# Editing a minibinder against the relaxosome protein MobC

The target is the plasmid mobilization relaxosome protein MobC from Gammaproteobacteria, or possibly one domain of it: MPTERRVTLRLSKNITDKFDSLAKETGLNYSVLMRNALMKANPKLPSKEGLKNQLQIIRLMSKSSNNINQIAHHLNSLNLQGKLEYNEFIHYLRILDTIEAQQHLLLSTITQ

The starting design is a 93-residue minibinder: DDVAQAIDISLKHKLKLLKLFQAFLERNGKPLKEVAKILKRFHERYREVLEWRRSHGDDSEEAEKREREIEKMFKQVRDRIKWKEEERRRRRR

The predicted pose of the binder on its target:
């Protein structure tokens, strides 16, 4: 009977870089370092408040997605008709940059 | 996973906006310094979302291929802006 079970995970570069650096510093095997970190970890469920906040952020992103889609569709239509002047494009591009930056900030709060 | 869905939403819209940049640049010959600044900020945000996608488990061959295609598109748009800037500079002579 094996005392161990193989588990396959995908990990971000940020995590693997940290373990790669630690392996280089200590000379220890990558599996040993990972196992030690996991043995000290306490798996935690996300808090109810955190999940509620996450869902609200996703709903806000969906709403801004509709706005982005409508603006982009309109601009593309005007561009194809030859009715989109440079100054108008820049005006709407600034608006889209702002909305997209705000959506990106919201996403960054739930990916950490 | 709700976070993975949010990441996909963001990537869809970034791609749509990139295509809008391409379409406009095909038609317009005016100097593009402000467009280049906006594109640079957009590319930085796009790279962050791609990193978050990788951290949330989509590190497949298909995802890497999509990332390479997207970087190729950004390069094409940047090269187009450079070409228009160089063309404008030549015309001023």
């Amino acid at each position: 009977m094996p005392t161990e079970r193989r588990v396959t995970l995908r990990l971000s570069k940020n995590i693997t870089d940290k373990f790669d650096s630690l392996a280089k510093e200590t000379g220890l095997n990558y599996s040993v370092l990972m196992r030690n970190a996991l043995m000290k970890a306490n798996p935690k469920l996300p808090s109810k408040e955190g999940l509620k906040n996450q869902l609200q952020i996703i709903r806000l992103m969906s709403k801004s997605s509709n706005n982005i889609n409508q603006i982009a569709h309109h601009l593309n239509s005007l561009n194809l008709q030859g009715k989109l002047e440079y100054n108008e494009f820049i005006h709407y591009l600034r608006i889209l940059d702002t909305i997209e930056a705000q959506q990106h900030l919201l996403l960054s709060t739930i990916t950490q | 996973d709700d976070v993975a869905q949010a990441i996909d939403i963001s990537l869809k819209h970034k791609l749509k906006l990139l295509k809008l940049f391409q379409a406009f640049l095909e038609r317009n010959g005016k100097p593009l310094k402000e467009v280049a600044k906006i594109l640079k900020r957009f590319h930085e945000r796009y790279r962050e979302v791609l990193e978050w996608r990788r951290s949330h488990g989509d590190d497949s061959e298909e995802a890497e291929k999509r990332e390479r295609e997207i970087e190729k598109m950004f390069k094409q748009v940047r090269d187009r802006i450079k070409w228009k800037e160089e063309e404008r500079r030549r015309r001023r002579r």

The site is mostly helical. The binder's first helix runs from the target's Ile58 and Met61 past Ser65, Ile68 and Ala72, and the loop that follows meets target Tyr86. The second helix returns along the target's Leu93, its acidic Asp97 and Glu100, and finally His104, Leu107 and Thr111.

All structures and outcomes here are computational predictions about the interface, not measurements. Each trial edits the running best and is compared with it.

## Trial 1: isoleucine 7 to histidine

The binder is altered by changing isoleucine 7 to histidine, and its predicted grip loosens. Ile7, in the first helix, rests against the target's Leu107 and Thr111. Histidine keeps only Leu107, and binder His56 also leaves Thr111. A polar ring is probably a poorer partner for leucine than an aliphatic side chain is. The starting design remains the running best.

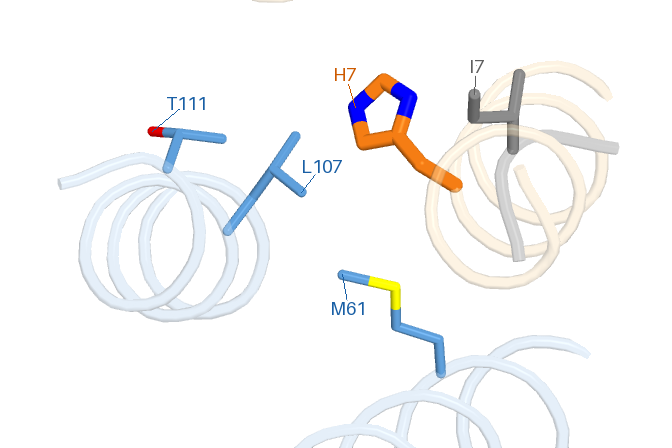
Isoleucine 7 to histidine, with the old side chain gray, the new one orange, and target Met61, Leu107 and Thr111 blue. Throughout, dashed lines are the polar contacts of just the one model drawn; the text goes by what most predictions agree on, which may be fewer bonds.

## Trial 2: leucine 17 to isoleucine

In the model, leucine 17 to isoleucine appears to boost binding. Leu17, midway along the first helix, sits against the target's Ile68, Leu96 and Glu100, whereas isoleucine only grazes Ile68 and Glu100. Binder Phe42 gains target Asp97, and binder His56 loses target Thr111. These contacts do not readily explain the gain. The edit is carried forward.

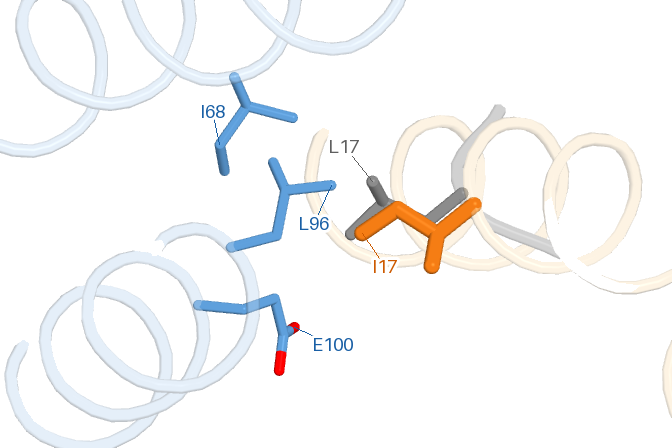
Leucine 17 to isoleucine, beside target Ile68, Leu96 and Glu100.

## Trial 3: alanine 6 to methionine, serine 10 to threonine

If I had to sum up the prediction for alanine 6 to methionine with serine 10 to threonine, it would be far worse. Met6 keeps alanine's contact with target Met61, and both new residues hydrogen-bond to target Gln103, which Ser10 only brushes. However, the binder shifts, and its Asp2, Ile7 and His13 lose the target's Ile58, Thr111 and Ser65, respectively. The added bulk may displace the first helix. Neither edit is kept.

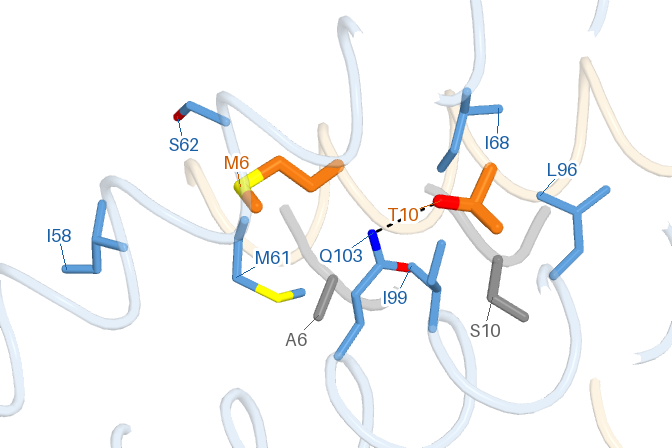
Alanine 6 to methionine and serine 10 to threonine near target Met61 and Gln103, with the old binder laid onto the new pose.

## Trial 4: leucine 32 to valine

Changing leucine 32 to valine leaves the predicted grip about as it was. This loop position goes from a glancing contact with target Tyr86 to a fuller one, and either hydrophobic side chain seems adequate. The running best keeps leucine.

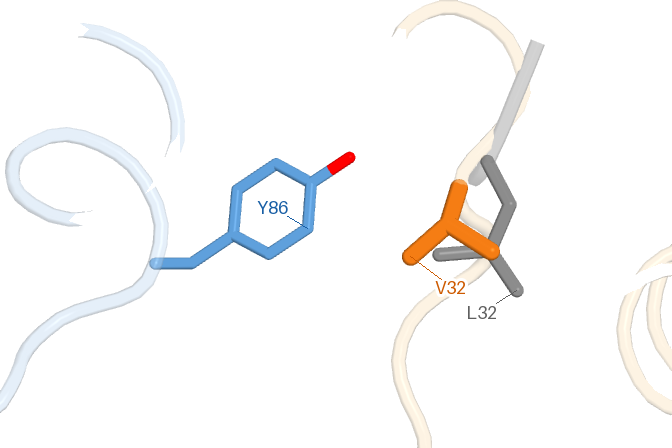
Leucine 32 to valine, beside target Tyr86.

## Trial 5: glycine 57 to glutamate

Glycine 57 to glutamate appears to compromise predicted binding severely. Neither residue holds a lasting contact with the target from this loop. Elsewhere, binder Arg45 settles against target Glu100, while binder Ile7 and Phe42 lose target Thr111 and Asp97. Glycine may permit a backbone shape that glutamate resists, but the contacts leave the cause open. Glycine stays.

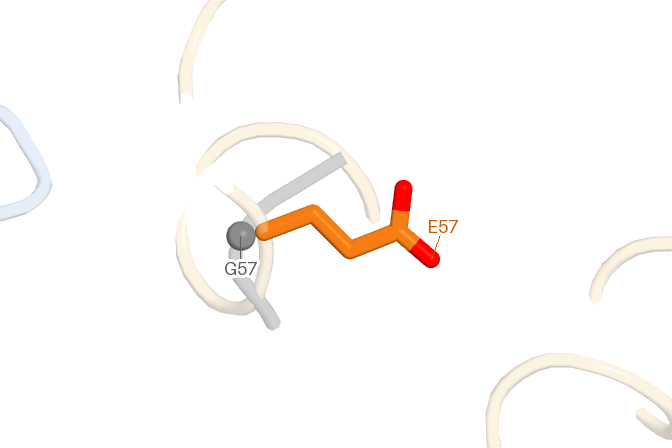
Glycine 57 to glutamate, with the old binder laid onto the new pose and no target residue near enough to draw.

## Trial 6: leucine 20 to methionine, lysine 30 to isoleucine

For leucine 20 to methionine with lysine 30 to isoleucine, the computed verdict is far worse. Leu20 lies against the target's Ala72, Leu75 and Asn76, and the loop's Lys30 against target Tyr86. The variant cannot be placed reliably on the target, so there are no new contacts to interpret and no way to divide the blame. Both edits are dropped.

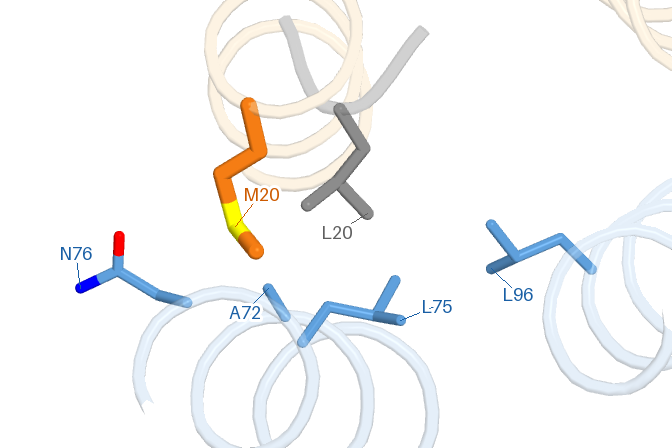
Leucine 20 to methionine, with target Ala72, Leu75, Asn76 and Leu96.

## Trial 7: glutamate 48 to proline

The binder is altered by changing glutamate 48 to proline, and its modelled hold weakens greatly. Glu48 touches and hydrogen-bonds to target His104, which proline does not. One turn along, binder Trp52 loses the target's His104, Leu107 and Ser108, gaining a hydrogen bond to the Thr111 backbone. Proline lacks the amide hydrogen a helix relies on, so it probably distorts this stretch of the second helix. The edit is discarded.

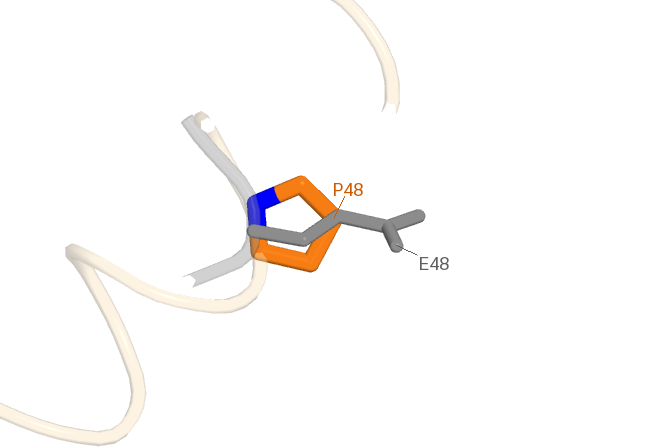
Glutamate 48 to proline, with the old binder laid onto the new pose and no target residue within drawing range.

## Trial 8: leucine 20 to isoleucine, isoleucine 38 to proline

By the calculation, leucine 20 to isoleucine with isoleucine 38 to proline appears to compromise binding. Position 20 keeps the target's Ala72 and Leu75 but loses Asn76. Ile38 spans the target's Leu93, Arg94 and Asp97, whereas proline reaches only Leu93. Binder Glu34 trades its salt bridge with target Arg94 for a hydrogen bond to target Tyr86. A helical proline is again a suspect, although it is not tested alone. The running best stands.

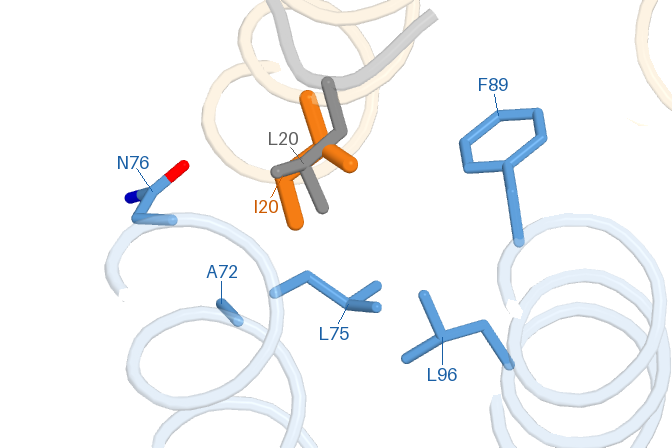
Leucine 20 to isoleucine, near target Ala72, Leu75 and Asn76.

## Trial 9: histidine 13 to serine, lysine 16 to methionine

In a word, the prediction for histidine 13 to serine with lysine 16 to methionine is better. His13 leans on the target's Ser65 and Ile68 and hydrogen-bonds to Gln103, while the smaller serine hydrogen-bonds to both Ser65 and Gln103. Lys16 touches target Ala72, and methionine lies along target Ile68 and Asn69. Binder Ile9 gains target Met61, although binder Ile7 loses target Thr111.

The edits may complement each other, with a small hydroxyl serving the polar partners and a flexible, uncharged chain covering the hydrophobic one. Both are carried forward.

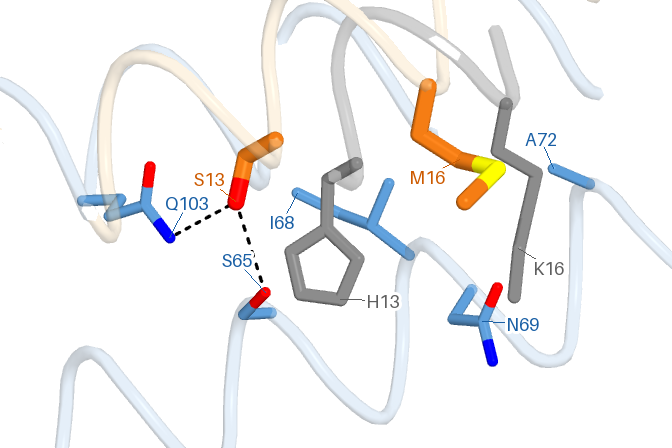
Histidine 13 to serine and lysine 16 to methionine, with target Ser65, Ile68, Asn69, Ala72 and Gln103.

## Trial 10: isoleucine 17 to tyrosine, leucine 20 to valine

Changing isoleucine 17 to tyrosine and leucine 20 to valine tightens the predicted grip. Ile17 contacts the target's Ile68 and Glu100. Tyrosine stretches across the target's Leu93, Leu96, Asp97 and Glu100 and hydrogen-bonds to Asp97. Position 20 keeps target Ala72 and exchanges Leu75 and Phe89 for Leu96. Binder Lys14 gains a hydrogen bond to target His104, while binder Phe42 loses target Asp97.

Tyrosine seems suited to this border between greasy and acidic surfaces, offering a ring to one and a hydroxyl to the other. Valine may make room for it, but the credit cannot be separated. Both edits join the running best.

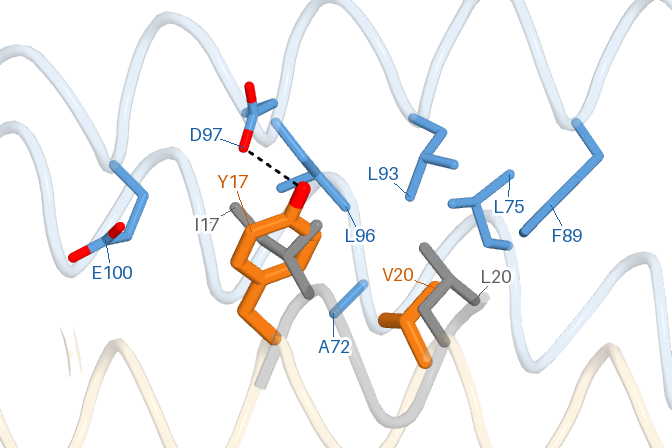
Isoleucine 17 to tyrosine and leucine 20 to valine, with target Ala72, Leu93, Leu96, Asp97 and Glu100.

## Trial 11: phenylalanine 42 to isoleucine

Phenylalanine 42 to isoleucine appears to compromise modelled binding badly. From the second helix, Phe42 presses against target Glu100, while isoleucine merely skims target Asp97. The hydrogen bonds from binder Lys14 to target His104 and from binder Tyr17 to target Asp97 disappear, suggesting that the ring also helps position the first helix's side chains. Phenylalanine stays.

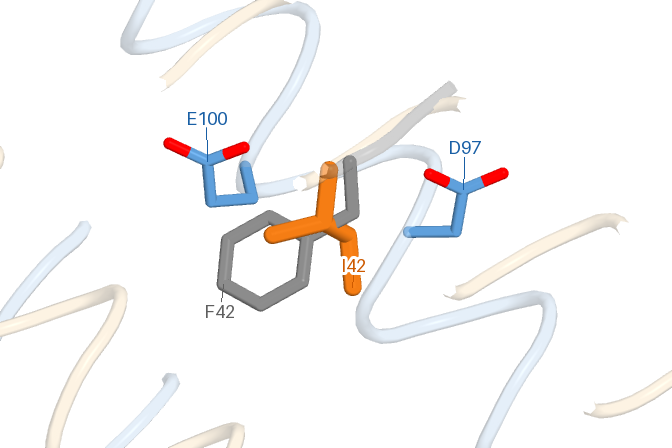
Phenylalanine 42 to isoleucine, beside target Asp97 and Glu100.

## Trial 12: serine 10 to aspartate, arginine 41 to serine

My one-word summary of the prediction for serine 10 to aspartate with arginine 41 to serine is worse. Ser10 makes only faint contacts. Aspartate hydrogen-bonds to target Gln103 and touches Leu107, but brings a negative charge close to target Glu100. Ser41 gives up arginine's salt bridge to target Asp97, and binder Val35 loses target Leu93. Both edits plausibly spoil the charge match with this acidic patch, and neither is kept.

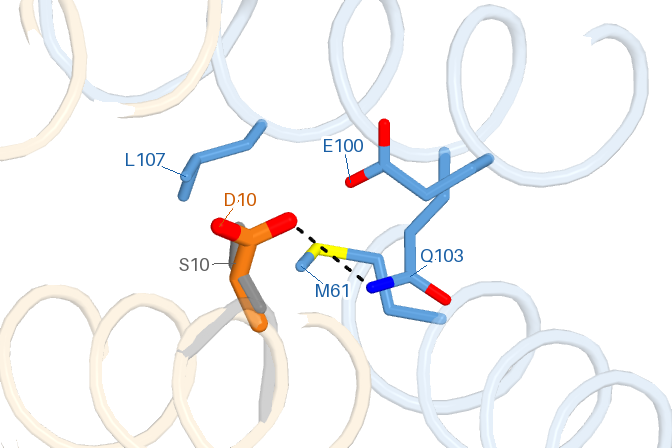
Serine 10 to aspartate, with target Met61, Glu100, Gln103 and Leu107.

## Trial 13: alanine 6 to isoleucine, isoleucine 9 to arginine

The binder is altered by changing alanine 6 to isoleucine and isoleucine 9 to arginine, and its expected grip loosens sharply. Both original residues touch target Met61. Ile6 adds the target's Ile58 and Ile110, while Arg9 leaves Met61 to touch target Ser65 and hydrogen-bond to Ser62. Binder Ser13 loses its hydrogen bonds, and binder Asp2 loses target Ile58. The larger side chains seem to win contacts at their neighbours' expense. Both are dropped.

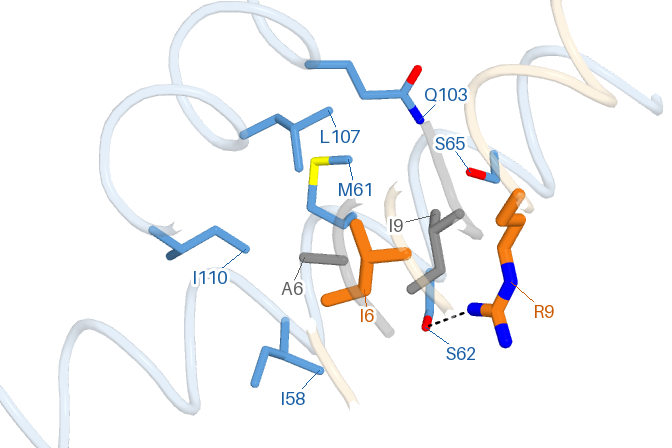
Alanine 6 to isoleucine and isoleucine 9 to arginine, with target Ile58, Met61, Ser62, Ser65 and Ile110.

## Trial 14: serine 10 to aspartate, asparagine 28 to histidine

In the model, serine 10 to aspartate with asparagine 28 to histidine appears to weaken binding. Asp10 again meets the target's Gln103 and Leu107 while sitting near Glu100. In the loop, histidine engages target Tyr86 more fully than asparagine does. Binder Ser13, Lys14 and Arg27 lose hydrogen bonds to target Ser65, His104 and Asn79, respectively. Arg41 is intact this time, which strengthens the suspicion of charge repulsion without proving it. The running best is unchanged.

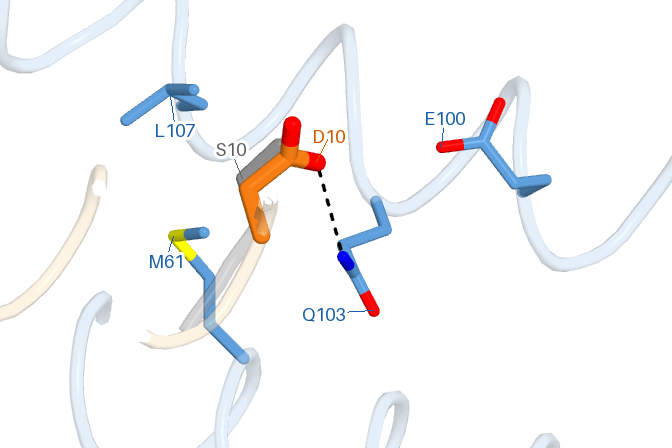
Serine 10 to aspartate, near target Glu100, Gln103 and Leu107.

## Trial 15: isoleucine 9 to arginine, serine 10 to aspartate

Put briefly, isoleucine 9 to arginine with serine 10 to aspartate is predicted to be far worse. Arg9 exchanges target Met61 for Ser62 and Ser65, and Asp10 again approaches target Glu100. Binder Lys14 and Tyr17 lose their hydrogen bonds to the target. Lost hydrophobic cover and like-charge repulsion may both contribute. Neither edit is retained.

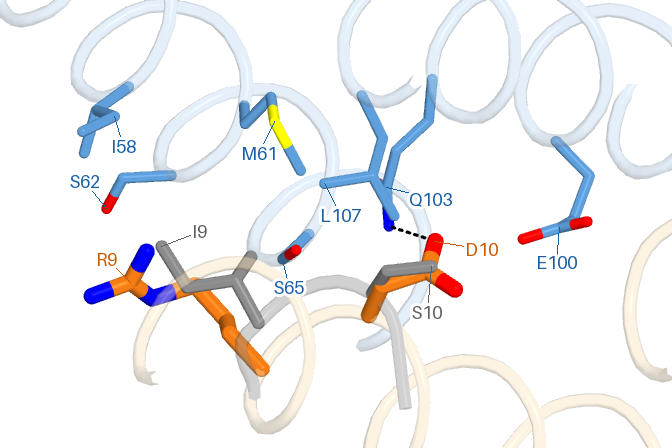
Isoleucine 9 to arginine and serine 10 to aspartate, with target Met61, Ser62, Ser65 and Glu100.

## Trial 16: isoleucine 9 to arginine, proline 31 to alanine

Changing isoleucine 9 to arginine and proline 31 to alanine greatly loosens the computed grip. Arg9 leaves target Met61 for Ser62. In the loop, Ala31 touches target Tyr86 without the backbone hydrogen bond seen with proline, and binder Lys14 and Arg27 also lose hydrogen bonds. Every Arg9 variant fares far worse, suggesting that Met61 prefers a hydrophobic neighbour, though arginine is never tested alone. Both edits are discarded.

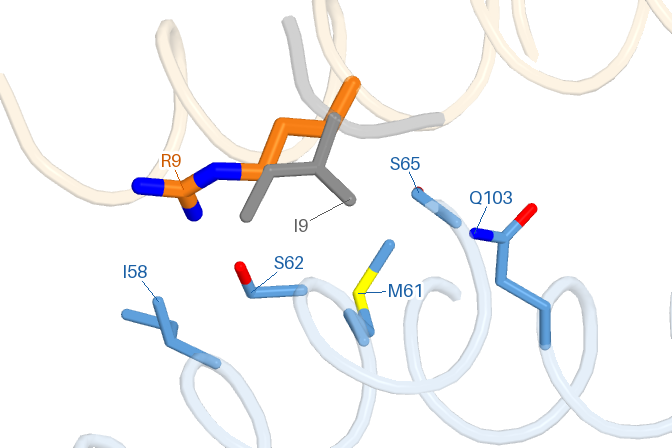
Isoleucine 9 to arginine, near target Met61, Ser62 and Ser65.

## Trial 17: alanine 6 to glutamate, glutamate 34 to lysine

Alanine 6 to glutamate with glutamate 34 to lysine appears to compromise predicted binding heavily. Ala6 adjoins target Met61, while Glu34 touches target Ile90 and forms a salt bridge with Arg94. The variant's placement is too uncertain to give contacts. In the old arrangement, it would put a charge beside methionine and a lysine opposite arginine, and either could be costly. The running best stands.

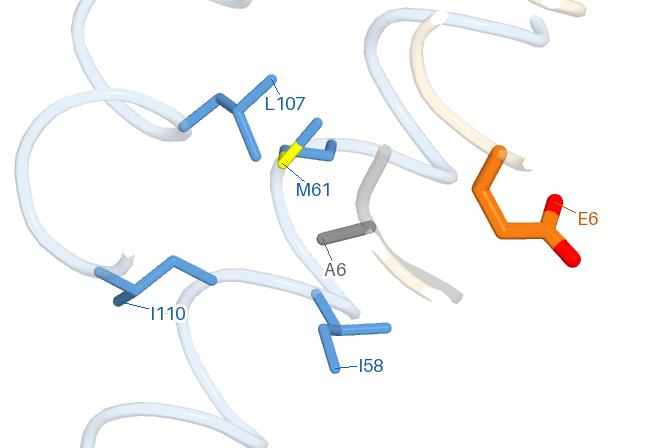
Alanine 6 to glutamate near target Ile58, Met61, Leu107 and Ile110, with the variant laid onto the earlier design's pose.

## Trial 18: alanine 6 to aspartate, valine 49 to threonine

For alanine 6 to aspartate with valine 49 to threonine, I would call the prediction far worse. Asp6 leaves target Met61 and hydrogen-bonds to Ser62. Binder Ile9 also loses Met61, and binder Ser13 loses its hydrogen bonds. Thr49 keeps valine's contact with target Leu107, so the visible losses cluster nearer position 6, though threonine's polarity may matter too. Neither edit is kept.

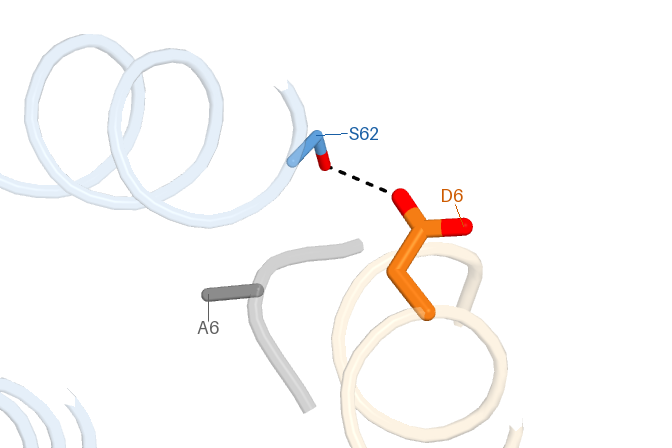
Alanine 6 to aspartate beside target Ser62, with the old binder laid onto the new pose.

## Trial 19: glutamate 48 to tyrosine, valine 49 to methionine

The binder is altered by changing glutamate 48 to tyrosine and valine 49 to methionine, and its predicted hold becomes much weaker. Tyr48 replaces glutamate's hydrogen bond to target His104 with one to Thr111, and lies against His104 and Ser108. Met49 keeps target Leu107. Binder Trp52 loses those same His104 and Ser108 contacts, so the added bulk may compete for surface that tryptophan already covers. Both edits are dropped.

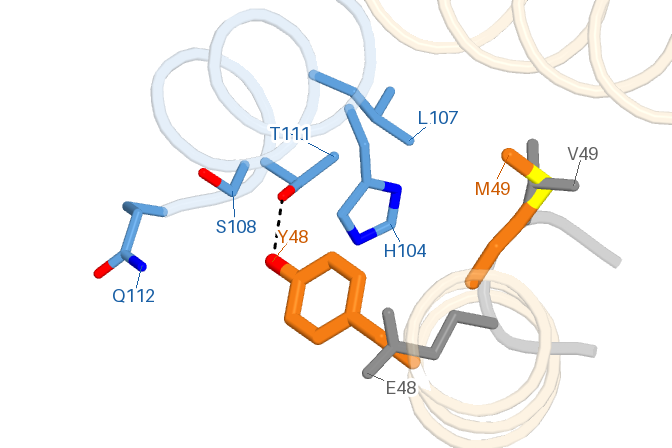
Glutamate 48 to tyrosine and valine 49 to methionine, with target His104, Leu107, Ser108 and Thr111.

## What MobC wants from a binder

The overall best design comes from trial 10: DDVAQAIDISLKSKLMYLKVFQAFLERNGKPLKEVAKILKRFHERYREVLEWRRSHGDDSEEAEKREREIEKMFKQVRDRIKWKEEERRRRRR

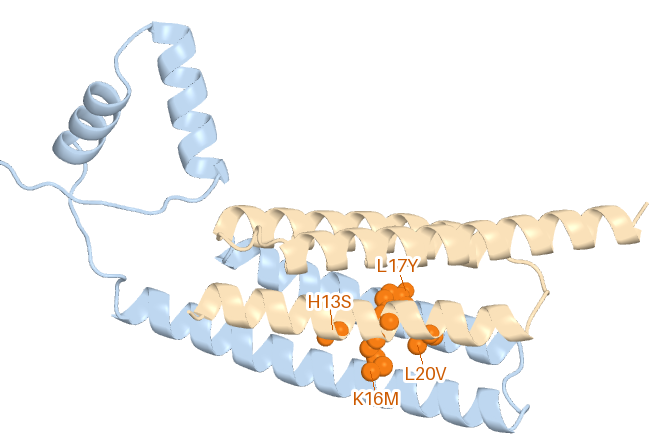
The whole final complex, with the target pale blue, the binder pale orange and the side chains that differ from the start as orange spheres.

This design carries Ser13, Met16, Tyr17 and Val20. It is predicted to be far better than the start, with a confidently modelled interface.

On the first helix, the predictions favor a small hydrogen-bonding residue at position 13 for the target's Ser65 and Gln103, and a flexible hydrophobic one at 16 over target Ile68. They favor tyrosine at 17, spanning target Leu93 to Glu100, with a compact hydrophobic residue at 20. These preferences emerge in pairs, so their individual worth is uncertain. They also favor keeping a small alanine at 6 and aliphatic residues at 7 and 9, beside the target's Met61 and Leu107.

On the second helix, the predictions favor what is already there: aromatic Phe42 and Trp52, Arg41 and Arg45 facing the target's acidic Asp97 and Glu100, Glu34 opposite target Arg94, and Glu48 at target His104.

They disfavor proline in that helix, glutamate in place of Gly57, and variants with charge at 6 or 9, aspartate at 10, or extra bulk at 6 or at 48 and 49. A new contact seems to be worth little here when it unseats the established ones around it.